# Fitting a helical minibinder to a DUF4145 protein

The binder covers a surface of a bacterial DUF4145 domain-containing protein where several helices meet their flanking loops. Exposed nonpolar side chains lie there among charged and polar ones, and the 71-residue minibinder lays two helices across them.

Target sequence: MHLSLEDFCELVKGLEKTNAEKALALLWYHDRKQPDLAMSAGQLTRLLGDHHIGTANSTALAGAIRRTRLASERTAGFSLKPGSRKLIRDWLPSHLEGVQPVMDHASGFLPEAVWRSNRGYVEAVCRELNGCFRAAFYNSAAVMLRRLLETLIIEAYEHLGRENEIRDAGGNYFMLVDLVERACGEKGHAGLNLGRDAKAALKEARQIGNWAAHARRFIAHASDLTKLQSGARLVVQELIQIAGIGR

Starting binder: MMTRREQLEKIYHKVQEVQFQVNDMLNEGDLSGIDEAFLSKTLIALFVVAELLYQAVLYNKAKEAAEKERS

A model of the two together, with the target as the first chain:
């Protein structure tokens, strides 16, 4: 299920929140489409007005957003702090859990902002993944995504010095199925402290294109990937940050 | 006696070791443009190989579970 900007704006309009908080909810929606997106106070003011959510002076809105301490101010505008994603998600109705924003194939699967400051392998894989996605090679895109996520989980644990939590008795790293269980904190594991939407995306990515199951479901369709896209962008960004890759 | 699943897991882990060495070379950044291109393509191929082995392991895990239930 996907949620359009127009439908999201109707939900935001109904929140008992300030204009600054509603602007942050709009930034949250766009951040799910393009993680680490920066939006100026002018852009956010225009969104509030265009969708009849509220009227604000952009200078006043900027000041109000700064006072929330939920966003970092960059040259291009405000971007969400990592912890703010969870807090803002909690403002929203619970039935939105797992609902994804409408995505556009032209932007690729993982926008350049997610991986632009990264080590060479992450760039190489993300370019391949985006190429597959644009060309509608969804099985190949799913392969690239699953292999990227497995690699990033391992690198996150190594960066934290916690790699022993993801090794079996023989000293080998767990495979993706078990890595996801560990990283998401299932069954009492400490996990990586991923956000709720990131955890959901990671669990879903584990399943797409799995043709080894008893019921052979080996063909990834466009809807499988587009449904996952916003969450996958978020979990890749969170894992890159935890792994200390880039920046 | 190693099972087919265990044999495949061993191969998977060897592929993963090579994959991480390629990752490290790409990350450390002293590569010519042509060498970077070769290693990037090598990484993509290793990803495909690793995925096939992963799926084969999952298939054999399911097969072992089904045989255990019948016995």
């Amino acid at each position: 299920m996907h949620l359009s900007l127009e439908d999201f704006c109707e939900l935001v309009k109904g929140l008992e929140k300030t204009n600054a908080e509603k602007a942050l909810a709009l930034l949250w929606y766009h951040d799910r489409k393009q993680p680490d997106l920066a939006m100026s106070a002018g852009q956010l003011t225009r969104l509030l007005g265009d969708h009849h959510i509220g009227t604000a002076n952009s200078t006043a809105l900027a000041g109000a957003i700064r006072r929330t301490r939920l966003a970092s101010e960059r040259t291009a505008g405000f971007s969400l702090k990592p912890g703010s994603r969870k807090l803002i998600r909690d403002w929203l109705p619970s039935h939105l859990e797992g609902v994804q924003p409408v995505m556009d194939h032209a932007s690729g699967f993982l926008p350049e902002a997610v991986w632009r400051s990264n080590r060479g392998y992450v760039e190489a894989v993300c370019r391949e993944l985006n190429g597959c996605f644009r060309a509608a090679f969804y099985n190949s895109a799913a392969v690239m995504l699953r292999r990227l996520l497995e690699t990033l989980i391992i690198e996150a644990y190594e960066h934290l010095g916690r790699e022993n939590e993801i090794r079996d008795a023989g000293g080998n790293y767990f495979m993706l199925v078990d890595l996801v269980e560990r990283a998401c904190g299932e069954k009492g594991h400490a996990g990586l402290n991923l956000g709720r939407d990131a955890k959901a995306a990671l669990k879903e990515a584990r399943q797409i294109g799995n043709w080894a199951a008893h019921a052979r479901r080996f063909i990834a369709h466009a809807s499988d990937l587009t449904k996952l896209q916003s969450g996958a962008r978020l979990v890749v960004q969170e894992l890159i940050q935890i792994a200390g890759i880039g920046r | 006696m190693m099972t087919r699943r265990e044999q495949l897991e061993k191969i998977y882990h060897k592929v993963q070791e090579v994959q991480f060495q390629v990752n490290d070379m790409l990350n450390e950044g002293d590569l010519s443009g042509i060498d970077e291109a070769f290693l990037s393509k090598t990484l993509i191929a290793l990803f495909v190989v690793a995925e096939l082995l992963y799926q084969a392991v999952l298939y054999n895990k399911a097969k072992e579970a089904a045989e255990k239930e019948r016995s």

All structures and outcomes here are computed, with effects on binding judged from modelled complexes rather than measured. Each design is made from the template, the best binder so far. Changes are always to the binder, and residues numbered above 71 belong to the target.

Along binder helix 1, Y12 hydrogen bonds to target R147 and E150, F20 rests on T151 and I154, and N23, L26 and N27 gather around Y121. On helix 2, L43, I44 and F47 cover the patch around target V125 and M144, E51 pairs with R146 and R147, and Y54, V57 and L58 meet the stretch from M175 to V177.

## The face around R147 and M175

The first design, Y12F/F20K/E51Y, is far less likely to bind, by the model. It has no reliable pose, so only the old contacts offer clues. Y12F removes the hydroxyl that bonds to R147 and E150, F20K puts a charge where a ring meets I154, and E51Y removes the acid that pairs with the arginines. Any of these could contribute.

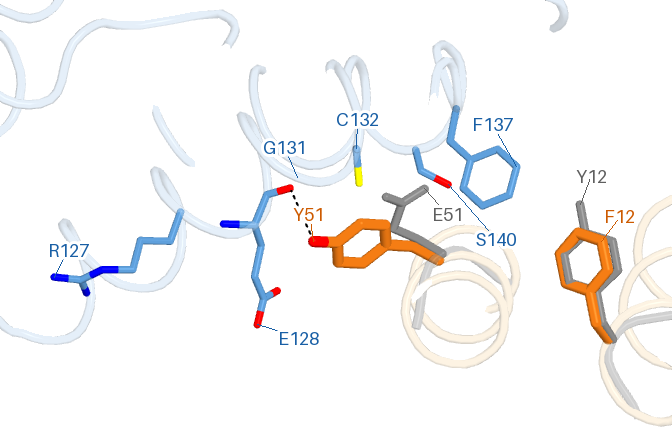
E51Y and Y12F are shown near target R127, E128 and F137, with the template laid onto the new pose, old side chains gray, new ones orange and target residues blue. Here and below, any dashes link polar atoms that lie close in one sampled model; the text counts only contacts that most of the models share.

L58K alone is predicted to impair binding severely. The leucine lies against target V177, whereas the lysine variant cannot be placed with confidence. A positive charge is probably a poor substitute at this nonpolar contact.

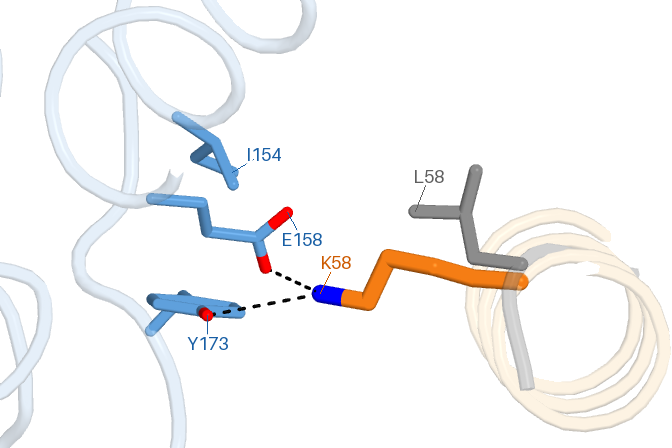
L58K is shown with target I154, E158 and Y173, the template overlaid on the new pose.

With Y12F/N23A/Q55T, the binder is less likely to bind, by the model. F12 still rests on M175 but cannot hydrogen bond to R147 or E150. A23 keeps the contact with Y121, and T55 keeps W211 while losing A212. The missing hydrogen bonds are a plausible cost, although the shorter side chains may share the blame.

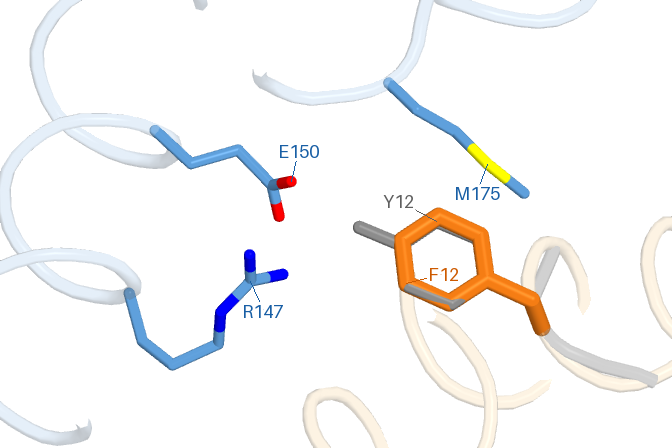
Y12F is shown beside target R147, E150 and M175.

The combination Y12F/V57M/A62E is predicted to impair binding greatly, and no dependable pose emerges. Besides removing the tyrosine hydroxyl, it lengthens a side chain that already touches M175 and adds an acid at a position with no steady target contact. Crowding near M175 is possible, but the effects cannot be separated.

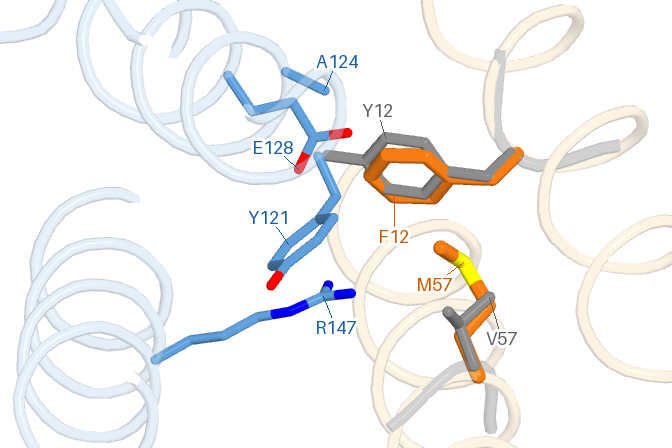
Y12F and V57M appear with target Y121, A124, E128 and R147, the template laid onto the new pose.

## Around T151 and W211

Q19R makes the design much less likely to bind, by the model. The glutamine hydrogen bonds to target T151, and with arginine the binder's placement becomes uncertain. The longer, positive side chain may fit poorly in a region that already holds target R147.

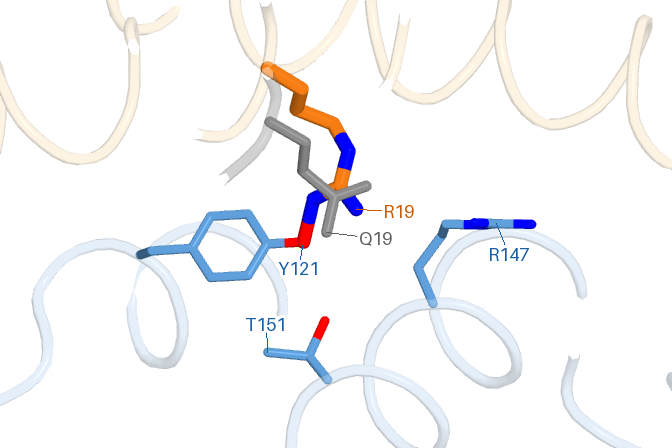
Q19R is shown with target Y121, R147 and T151.

Another single change, L52R, is predicted to impair binding sharply, again leaving no trustworthy pose. L52 only grazes target W211, so its contacts do not explain an effect this large.

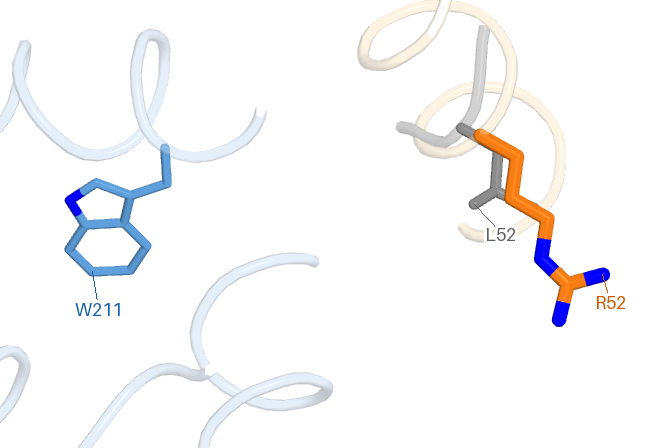
L52R is shown with target W211.

By the model, F47Y/Q55R/A66L is far less likely to bind. F47 nestles among target V125, M144, R147 and L148. Tyrosine gives up L148 and hydrogen bonds to T151, while binder Q19 and F20 lose their own contacts with that threonine. R55 trades the packing on W211 and A212 for glancing contact with V143 and G209, and position 66 stays off the target. The new hydrogen bond may come at its neighbors' expense, though the arginine could also be responsible.

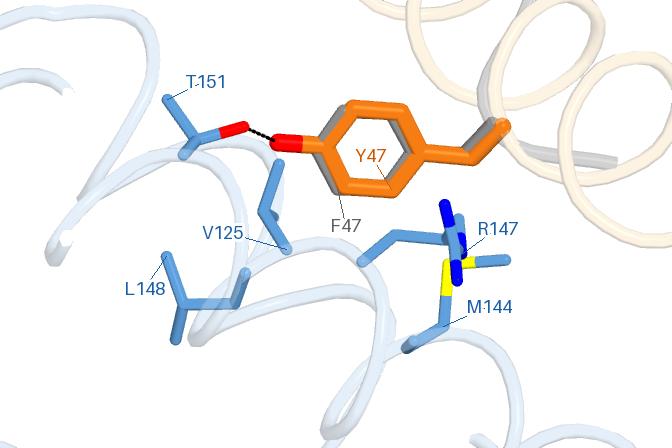
F47Y is shown among target V125, M144, R147, L148 and T151.

## The edges at Y121 and A212

N27D, still made from the starting binder, is predicted to improve binding. The asparagine lies against target Y121 and hydrogen bonds to its backbone. Aspartate, nearly the same shape but negative, instead rests on R119, forms a salt bridge with it and bonds to the backbone of G120.

Elsewhere, binder D24 also pairs with R119 and no longer sits near the like-charged E155, F20 exchanges T151 for Y173, and L58 reaches A212. This single change probably helps by matching the target's charges better. N27D is carried forward in the new template.

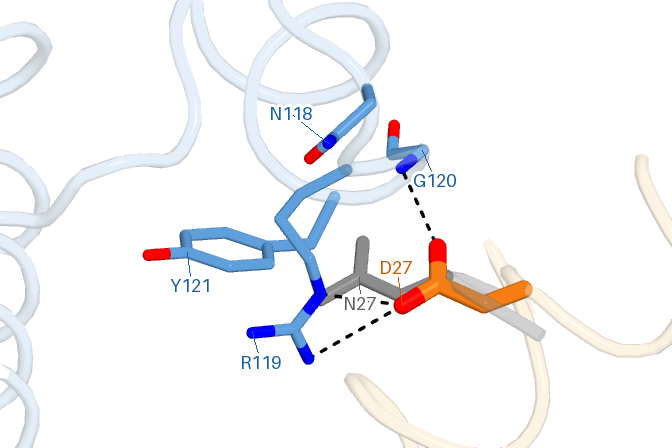
N27D is shown beside target N118, R119, G120 and Y121.

On this template, S40G/Q55N/A62W is predicted to impair binding strongly. Q55 here hydrogen bonds to the backbone of target W211, whereas the shorter asparagine only skims that loop. G40 loses a faint contact with A124, W62 finds no steady partner, and binder E9 and F20 leave M175 and Y173, respectively. Glycine may also loosen helix 2, since its flexible backbone disfavors helices.

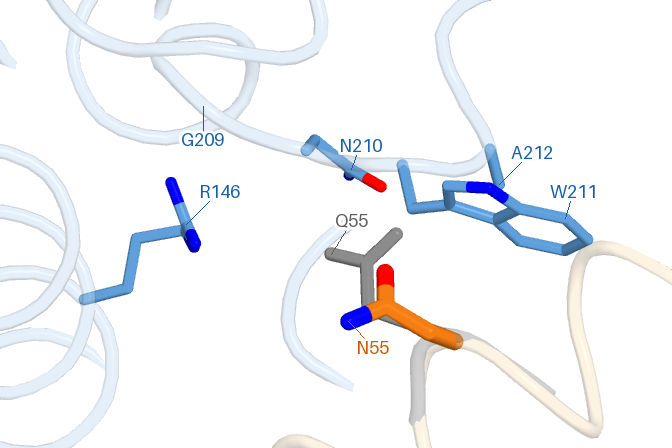
Q55N is shown with target R146 and the stretch from G209 to A212.

## The arginine pair and its neighbors

The design A50M/E51D/Y59R is more likely to bind, by the model. D51 keeps the glutamate's salt bridges to R146 and R147 and its packing on V143. M50 only brushes R147 and E150, as R59 does A212. Binder H13 gains a hydrogen bond to the backbone of Y173, while Q19 loses its bond to T151 and L58 leaves A212. A shorter acid might let the helices settle differently, but no one change can be credited. All three enter the template.

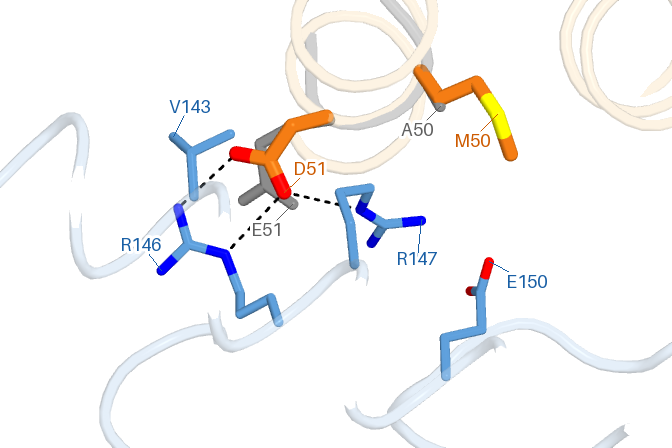
E51D and A50M are shown with target V143, R146, R147 and E150.

Y12F/S32G/Y54D is predicted to leave binding about the same. Y54 lies along target M175, L176 and V177 and bonds to the V177 backbone. Aspartate keeps M175 and gains a salt bridge to R147, though it comes close to the negative E150. F12 loses the tyrosine's hydrogen bonds, L26 leaves G120, and loop position 32 remains off the interface. Gains and losses may cancel, and the template stays as it is.

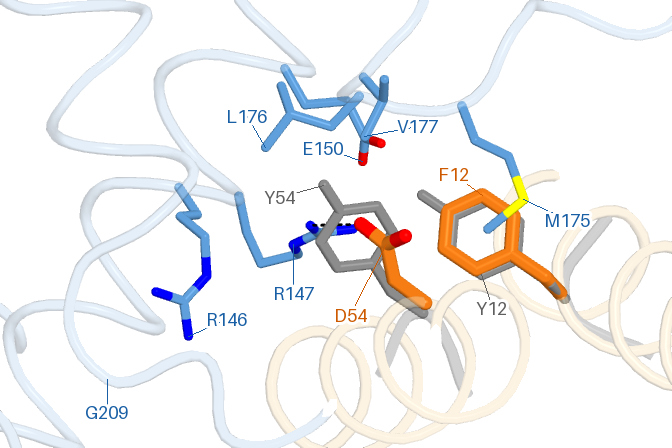
Y54D and Y12F are shown with target residues including R147, E150, M175 and V177.

Y12F/Y54E/L58E is about as likely to bind as the template, by the model. E54 also pairs with R147 near E150, touches M175 and bonds to the backbone of L176. E58 exchanges packing on V177 for a salt bridge to R206 and a hydrogen bond to N210. These may offset the lost Y12 hydrogen bonds and the packing lost by E9 and L26. Having R206 within reach also suggests why position 58 can take an acid here although lysine fares badly in the predictions. None of these changes is kept.

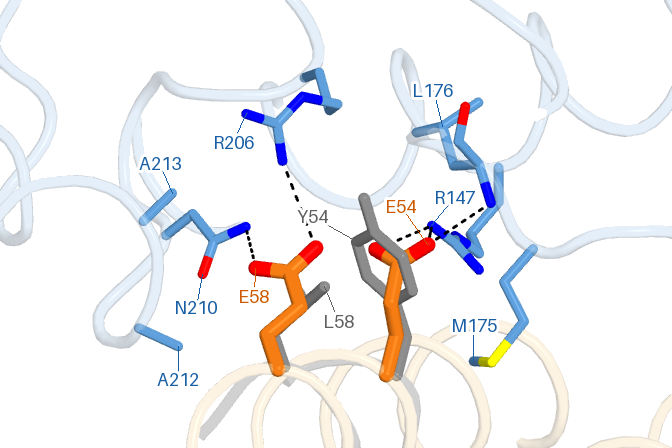
Y54E and L58E are shown with target R147, M175, L176, R206 and N210.

## The patch around V125

E9D/L43D/M50L is predicted to impair binding severely, and the complex has no well-defined arrangement. In the template, L43 sits against target Y121 and V125, E9 touches M175, and M50 makes only marginal contact. The cost of burying an acid against nonpolar side chains makes L43D the leading suspect, although it is not tested alone.

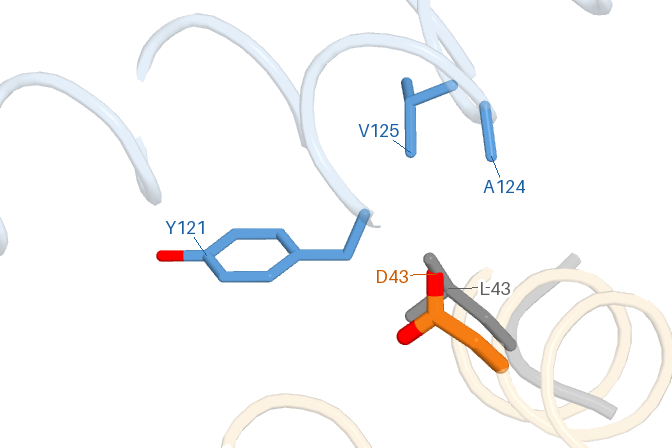
L43D is shown with target Y121, A124 and V125.

With F47H/D51E/A62S, the design is less likely to bind, by the model. The smaller, more polar histidine keeps R147 but loses V125 and M144. E51 preserves the salt bridges, and S62 drops a faint contact with A212. Binder Q55 and L58 gain contacts with A212, apparently too little to compensate. Lost nonpolar packing is a reasonable explanation, though reversing E51D may matter too.

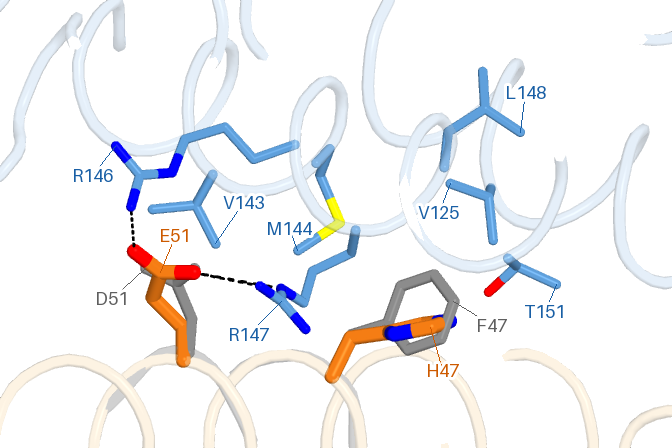
F47H and D51E are shown with target residues including V125, M144, R146 and R147.

For N23F/L43H/V57A, the prediction is greatly impaired binding, with no settled pose. N23 and L43 both touch target Y121 in the template, so a bulky ring at one position and a polar ring at the other could disrupt that fit. V57A also trims a side chain that rests on M175.

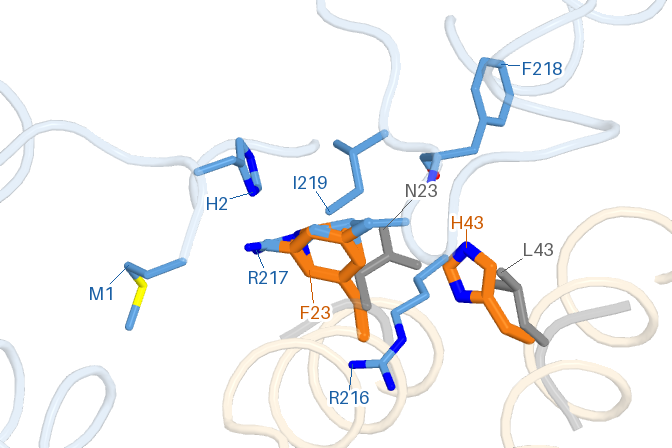
N23F and L43H appear with target M1, H2 and R216 to I219, the template overlaid on the new pose.

## Between R147 and the A212 loop

L52E/Y54D/Q55N is predicted to improve binding. D54 again gives up L176 and V177, keeps M175 and forms a salt bridge to R147 despite the nearby E150. E52, like the leucine, has no steady target contact, and N55 replaces this template's hydrogen bond to the G209 backbone with a light touch on A212. Binder D27 gains a bond to the Y121 backbone, while E9 leaves M175, I44 leaves V125, and D24 loses its salt bridge to R119.

Unlike the earlier Y54D design, this one retains Y12, so the new salt bridge adds to the tyrosine's hydrogen bonds. That may explain the gain, but the accompanying changes differ too. All three changes are kept.

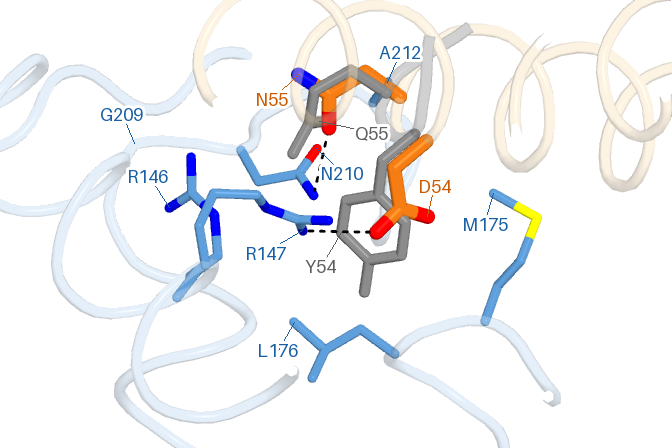
Y54D and Q55N are shown with target residues including R147, M175, G209 and A212.

## The whole interface

The best design carries N27D/A50M/E51D/L52E/Y54D/Q55N/Y59R and is far more likely to bind than the starting binder, by the model, with a confidently predicted interface.

Final binder: MMTRREQLEKIYHKVQEVQFQVNDMLDEGDLSGIDEAFLSKTLIALFVVMDELDNAVLRNKAKEAAEKERS

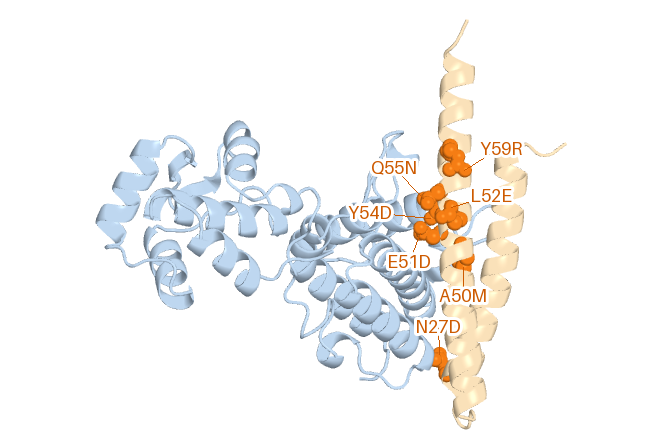
The final complex is shown with the target pale blue, the binder pale orange and the side chains that differ from the start as orange spheres.

The predictions favor acids facing the target's arginines: binder D27 at R119, D51 at R146 and R147, and D54 at R147. Only N27D shows its benefit as a single change. Between these sites they favor nonpolar side chains, with L43 on Y121 and V125, I44 on M144, and F47 on V125 and M144.

Around that core, the favored binder keeps Y12 for hydrogen bonds to R147 and E150, and H13 for the backbone of Y173. F20 covers I154 and Y173, the compact N23 and nonpolar L26 meet Y121, and V57 and L58 rest on M175 and V177, respectively.

The predictions argue against positive side chains at binder positions 19, 52 and 58, each tested alone. Less directly, they discourage polar replacements for L43 or F47, and removing the Y12 hydroxyl without supplying another partner for R147.